Designing a minibinder against a Tersicoccus WXG100 protein

The target is a WXG100 family type VII secretion target from Tersicoccus.

Target sequence: MAGESVGGERTAAAVLVDDLAARVRAEAAALTEHRADLGRCACAAWQSRAAQGYRDSLLSLMSGLTGVDADVQSLHQHLGRLAEDLRHGGAGDLLDAEGRVADAVLRGWATPGTTP

Starting minibinder: MIEEDKKFVKSVKKKARKKLTNLIESLKKEEGKDSEEISKFLDNQLEELLEIVDRIFDRAMKELEKLEKELEKQ

Predicted complex (target, then binder):
């Protein structure tokens, strides 16, 4: 019973991290929208010779944003892994190898039982 | 402990900001020779994009710090 209570709190923490990941995903849409706006500007600039250099800058900026999108996606993925670690006892951080797992169980995450 | 997760957030934020800054500076070197107007446009884009990146990663950091404090109370 006691173990379930502590496990419940880690599960609740995992839910909070999942919520944070969802918020990160939702805010990442702002980058997507910005990129789409750049695309619309590039299309609008197609008709002018003087705007050709401007259009090239827009396209290069849109292309370069893919790396930033990847960084945000990396954050999202990391938060997903954190939620799983919280949900399943944080084996990679608080628990060592096979045997120590459970153990670490309650006391591991509430009171660091082991350190890397 | 959420320490390593906070380090990850800080590291990736720094990487993303550097990518944006380097990208804009590179474009300004090539496009700015042709037009001060384009250079100003690129500066505005950098400011807007950095704000978005900072908002995303700063929120993540703030929430992780709150979570860390809650777990320590446990």
């Amino acid at each position: 019973m006691a173990g379930e209570s502590v496990g419940g709190e880690r599960t609740a923490a995992a839910v909070l991290v999942d919520d944070l990941a969802a918020r990160v995903r939702a805010e990442a849409a702002a980058l997507t929208e910005h990129r789409a706006d750049l695309g619309r500007c590039a299309c609008a600039a197609w008709q002018s010779r003087a705007a050709q250099g401007y259009r090239d800058s827009l396209l290069s900026l849109m292309s370069g944003l893919t790396g930033v999108d990847a960084d945000v996606q990396s954050l999202h993925q990391h938060l997903g892994r954190l939620a799983e670690d919280l949900r399943h006892g944080g084996a990679g951080d608080l628990l060592d190898a096979e045997g120590r797992v459970a153990d670490a169980v309650l006391r591991g995450w509430a009171t660091p039982g082991t350190t890397p | 402990m959420i320490e390593e997760d906070k380090k990850f957030v800080k590291s990736v934020k720094k990487k993303a900001r550097k990518k944006l800054t380097n990208l804009i500076e590179s474009l300004k070197k090539e496009e700015g020779k042709d037009s001060e107007e384009i250079s100003k446009f690129l500066d505005n884009q950098l400011e807007e994009l950095l704000e978005i990146v900072d908002r995303i990663f700063d929120r993540a950091m703030k929430e992780l710090e709150k979570l860390e404090k809650e777990l320590e109370k446990q």

Every structure and binding effect described here was computed, and none was measured.

The first design combined M1Y and R55A, and predicted binding was reduced. Neither methionine nor tyrosine at the binder's N-terminus held a lasting contact with the target. R55, on the binder's second helix, had formed a salt bridge with target E27, which the small, uncharged alanine only grazed. That lost charge pair is a plausible cause, though the swaps were not tested separately.

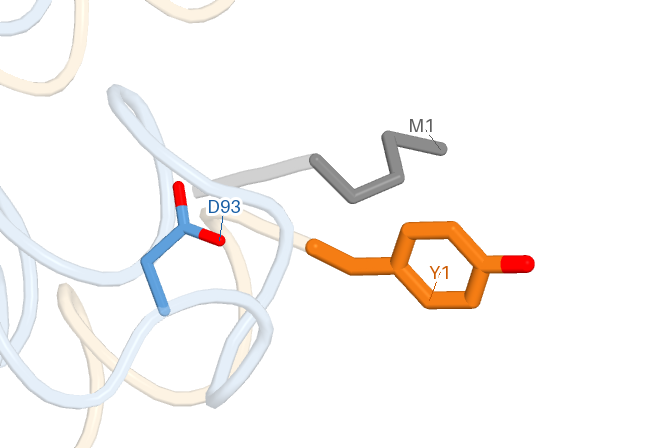
M1Y near target D93, with the old side chain in gray, the new one in orange and target residues in blue. The close-ups each come from a single predicted structure, whose polar contacts are dashed; the description keeps to bonds found in a majority of the models.

Pairing L20G with Q74R also reduced predicted binding. Binder L20, on the first helix, had rested against target V68, and glycine gave up most of that contact while being a poor helix former. At the C-terminus, Q74 had brushed target E9, but arginine found no regular partner. Binder R59 also lost its salt bridge to target E27. The starting sequence remained the parent.

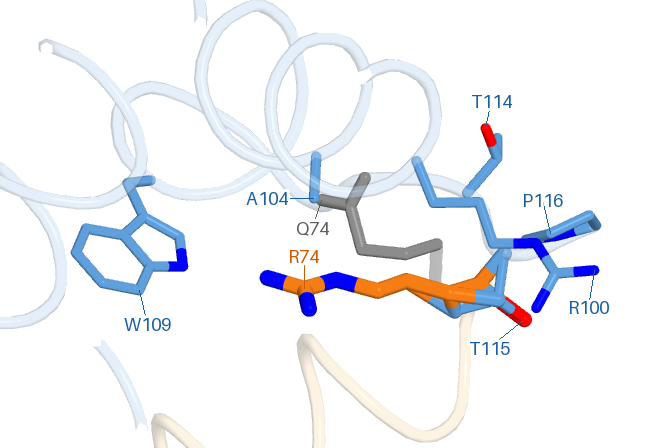
Q74R with target R100, A104, W109 and T114 to P116, the old binder overlaid on the new pose.

With L23E, predicted binding fell. The leucine, on the first helix, had lain against target L61 and G64, whereas glutamate made a hydrogen bond to target S60 instead. That bond probably could not repay the cost of putting a charge on a nonpolar patch.

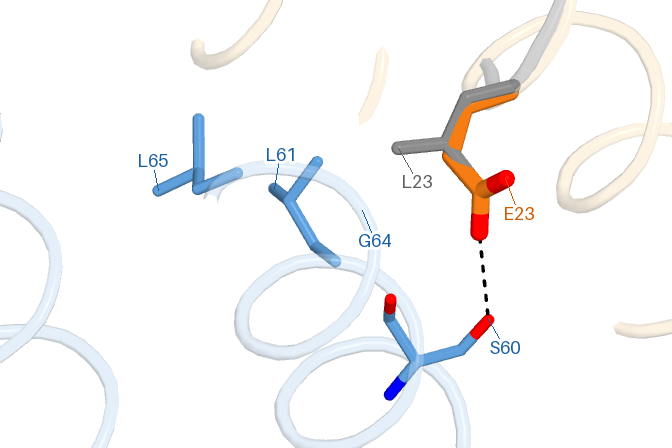
L23E beside target S60, L61, G64 and L65.

L49V improved predicted binding, and this design became the parent. On the second helix, valine kept the leucine's contacts with target H34 and L65. Nearby, binder Q45 now reached target L38, although binder L23, L27 and R59 each gave up a contact. The shorter side chain may have let the helices settle differently, but the contacts offer no clear explanation for the gain.

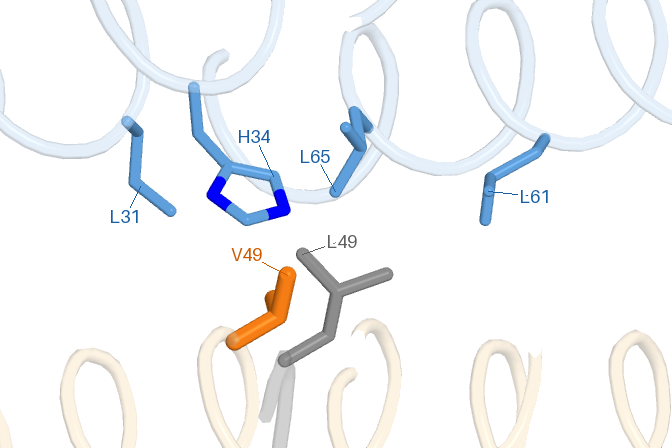
L49V among target L31, H34, L61 and L65.

R59K and L71I together sharply reduced predicted binding. Both sit on the second helix. R59 had touched target L20 and R23, despite sharing a positive charge with the latter, and lysine kept only the R23 contact. L71 had lightly met target A13 and L86, while isoleucine engaged neither. Binder Q45 and Q74 also lost their contacts with target L38 and E9, respectively. This design alone could not divide the blame between the swaps.

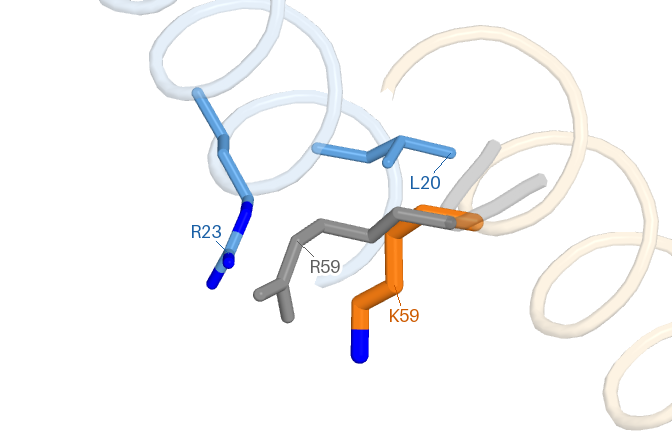
R59K next to target L20 and R23.

Q45S left predicted binding essentially unchanged. The glutamine, on the second helix, had hydrogen-bonded to target H34 and leaned on L38 and L61. Serine kept just the hydrogen bond, suggesting that the extra reach mattered little. The parent kept Q45.

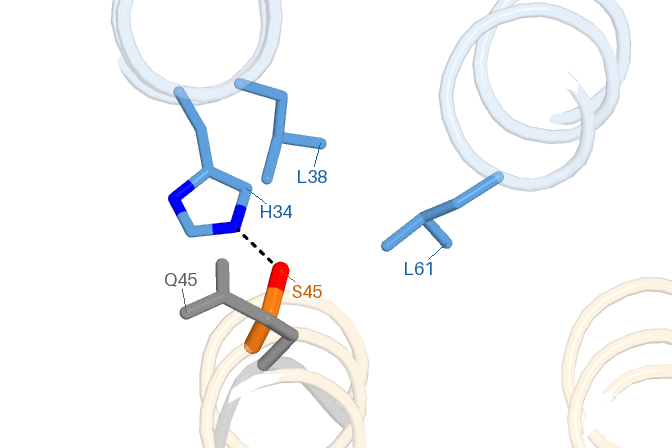
Q45S with target H34, L38 and L61.

On its own, L71I reduced predicted binding. Again the light contacts with target A13 and L86 disappeared, perhaps because isoleucine branches close to the backbone and fills space differently from leucine. The drop was smaller than with the earlier pair, which implies that R59K had added to the damage there.

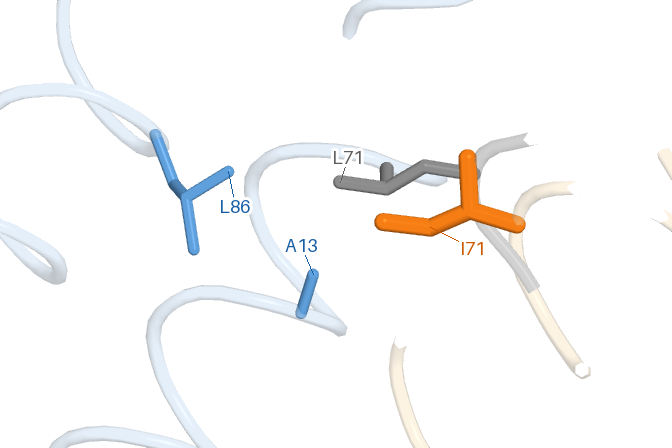
L71I near target A13 and L86.

Predicted binding dropped steeply with F8E. The phenylalanine, early in the first helix, had lain against target S74 and H78. With a charged glutamate in place of that ring, the binder could not be placed reliably on the target, so no new contacts could be read.

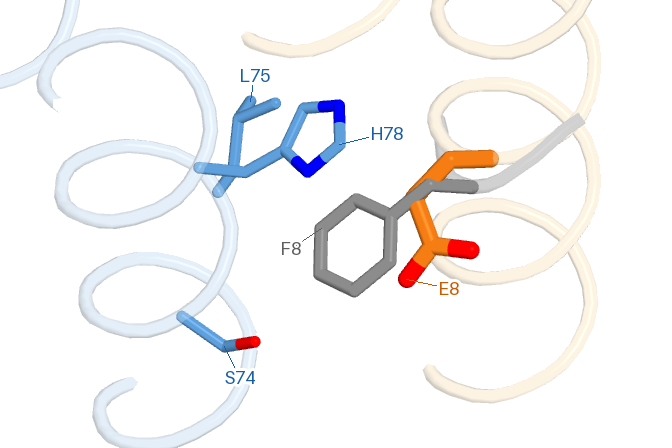
F8E with target S74, L75 and H78.

L23F greatly reduced predicted binding. The parent's leucine touched target L61, but phenylalanine lay against S60 and G64 instead. Across on the second helix, binder Q45, V49 and F57 lost contacts with target L38, H34 and V72, respectively. The larger ring may have nudged the whole binder out of position. Like glutamate, it had abandoned L61, so being hydrophobic was apparently not enough.

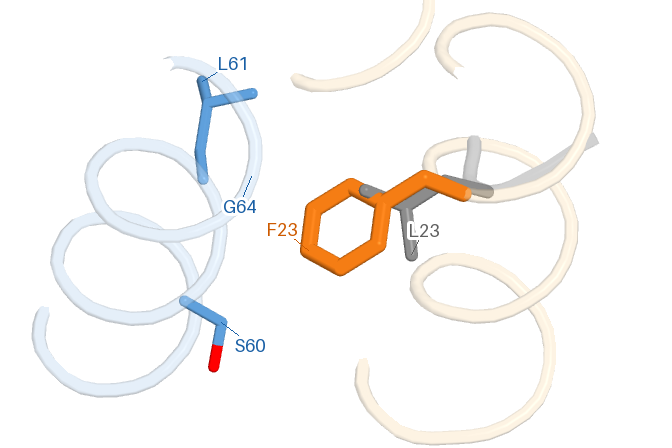
L23F by target S60, L61 and G64, the old binder overlaid on the new pose.

The next design carried L67I and E70F, and predicted binding improved. Near the end of the second helix, L67 had touched target A13, while isoleucine met L16 and V17. E70 had lacked a consistent partner, but phenylalanine spread over target E9, A12 and A13. Binder L23 and L27 also regained contacts with target G64 and L61, respectively. Covering more nonpolar surface probably helped, as might removing a negative charge near E9, though neither swap can be credited alone. Both joined L49V in the new parent.

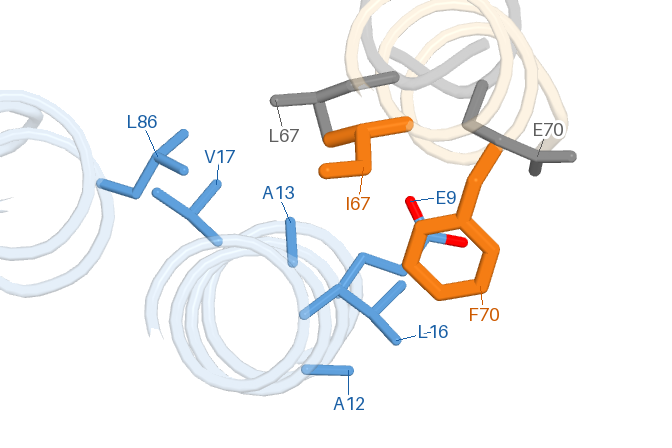
L67I and E70F with target E9, A12, A13, L16, V17 and L86.

F8L caused a large reduction in predicted binding. Leucine still touched target H78 but no longer S74. Other contacts shifted too: binder E31 lost a hydrogen bond to target S57 and came near the like-charged D56. A greasy side chain without a flat ring seemed a poor substitute at this position.

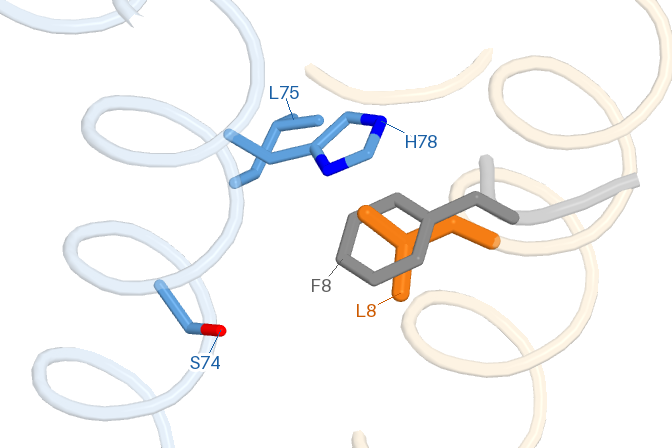
F8L against target S74, L75 and H78.

R59H made no real difference to predicted binding. In this parent, the arginine touched target L20 and R23 and formed a salt bridge with E27. Histidine kept only the R23 contact, and binder F70 slipped off target A13. Being mostly neutral, histidine may have offset these losses by easing the repulsion from R23, which lysine would not have done. The swap was not kept.

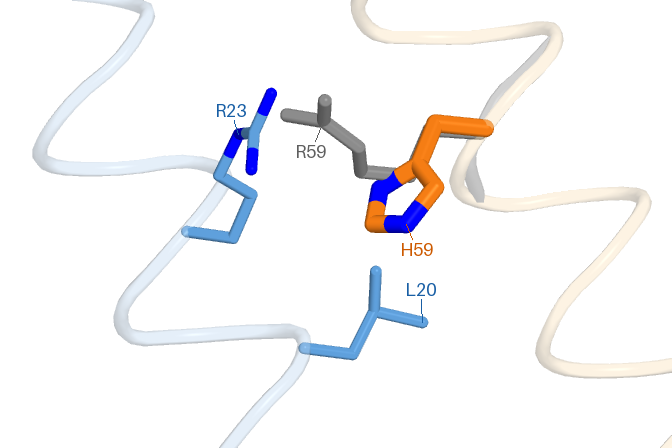
R59H next to target L20 and R23, the old binder overlaid on the new pose.

Predicted binding held steady with K19R. The lysine, on the first helix, had made a salt bridge with target D71 and a hydrogen bond to the backbone of G67. Arginine preserved both and lay along G67 and V68 rather than D71, while binder M1 picked up target L86. Either long, positive side chain appeared to suit the site, and the parent stayed as it was.

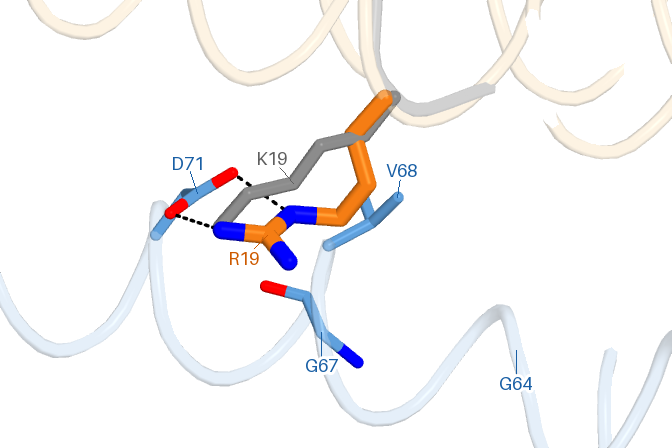
K19R with target G64, G67, V68 and D71.

Combining K19R with Q74S likewise left predicted binding unchanged. Arginine repeated its interactions, and the terminal serine hydrogen-bonded to target E9, which glutamine had only skimmed. A bond at a flexible chain end competes with water and may be worth little. Neither swap was carried forward.

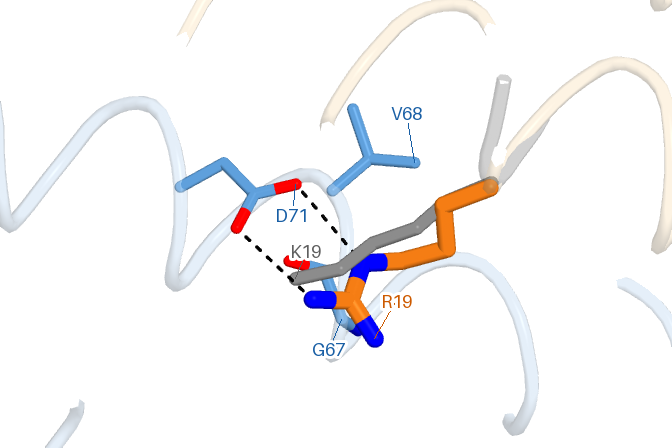
K19R with target G67, V68 and D71.

F8S reduced predicted binding severely. The small, polar serine held on to neither target S74 nor H78. Binder I2 also lost target L82, and binder L23 lost target G64, although binder L20 gained target V68. Removing the ring seems to have loosened the start of the first helix.

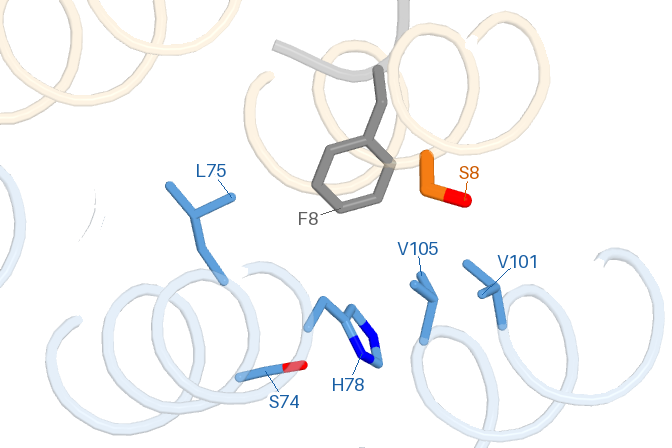
F8S with target S74, L75, H78, V101 and V105.

With F8Y, predicted binding was about the same, and the parent kept F8. Tyrosine stayed against target H78 and gave up S74. Leucine had shown that same contact pattern and fared much worse, so the aromatic ring beside H78 probably mattered more than touching S74.

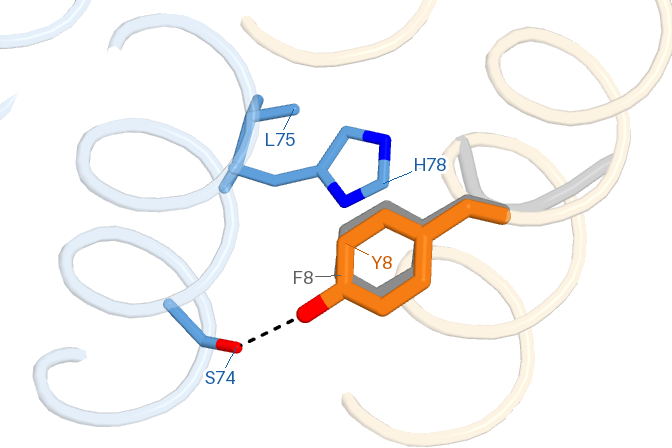
F8Y against target S74, L75 and H78.

K19R plus I52L did not shift predicted binding appreciably. Arginine again bonded to target G67 and D71. On the second helix, I52 had touched target A30 and L31, whereas leucine reached only A30, and binder R59 lost target L20. The interface seemed to tolerate these small losses, but neither swap was adopted.

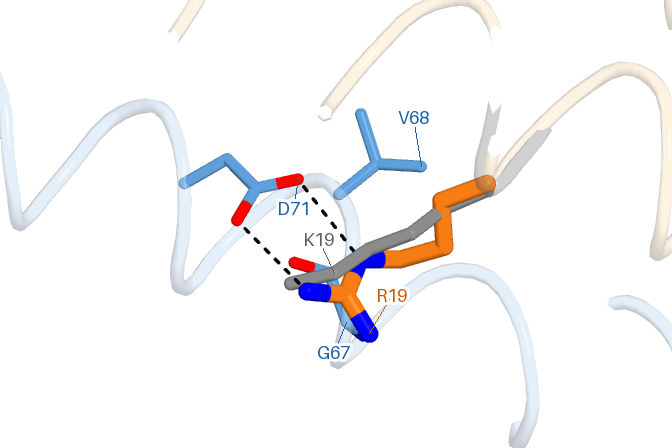
K19R with target G67, V68 and D71, the old binder overlaid on the new pose.

K15Q left predicted binding unchanged as well. This first-helix lysine had only fleeting contact with target D71, while glutamine settled against it and made a hydrogen bond. With binder K19 already paired to D71, another polar partner may have added little, and the swap was not kept.

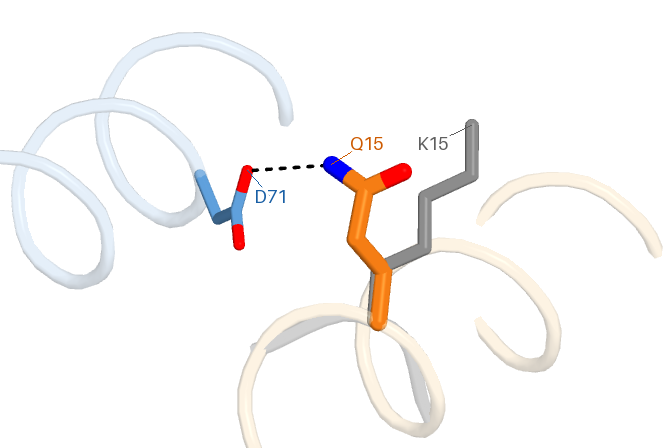
K15Q beside target D71.

The best design overall was therefore the parent carrying L49V, L67I and E70F. Its predicted binding was greatly improved over the start, and its interface was modelled with confidence.

Final sequence: MIEEDKKFVKSVKKKARKKLTNLIESLKKEEGKDSEEISKFLDNQLEEVLEIVDRIFDRAMKELEKIEKFLEKQ

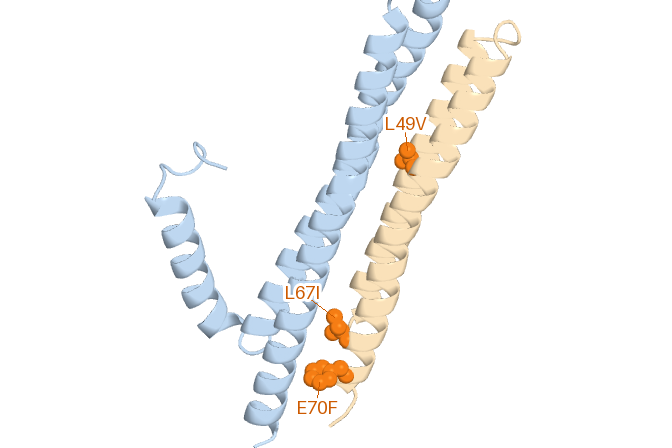
The final complex, with the target in pale blue, the binder in pale orange and the side chains that differ from the start as orange spheres.

Against this target, the predictions favor two helices laying well-fitted hydrophobic side chains along its helical face. On the first, they favor an aromatic residue at binder position 8 against target H78, leucine at 23 against target L61, and lysine or arginine at 19 for target D71. On the second, they favor valine over leucine at 49, by target H34 and L65. They also favor I67 and F70 together over the target's E9 to V17 stretch, with leucine at 71. Binder R55 opposite target E27 and binder L20 near target V68 look worth keeping, though each was changed only alongside another swap.

Binder positions 15, 45, 52 and 59 tolerated some variation, and added hydrogen bonds at 15 and 74 brought no predicted gain. The swaps to avoid are glutamate, leucine or serine at 8, glutamate or phenylalanine at 23, isoleucine at 71 and probably lysine at 59.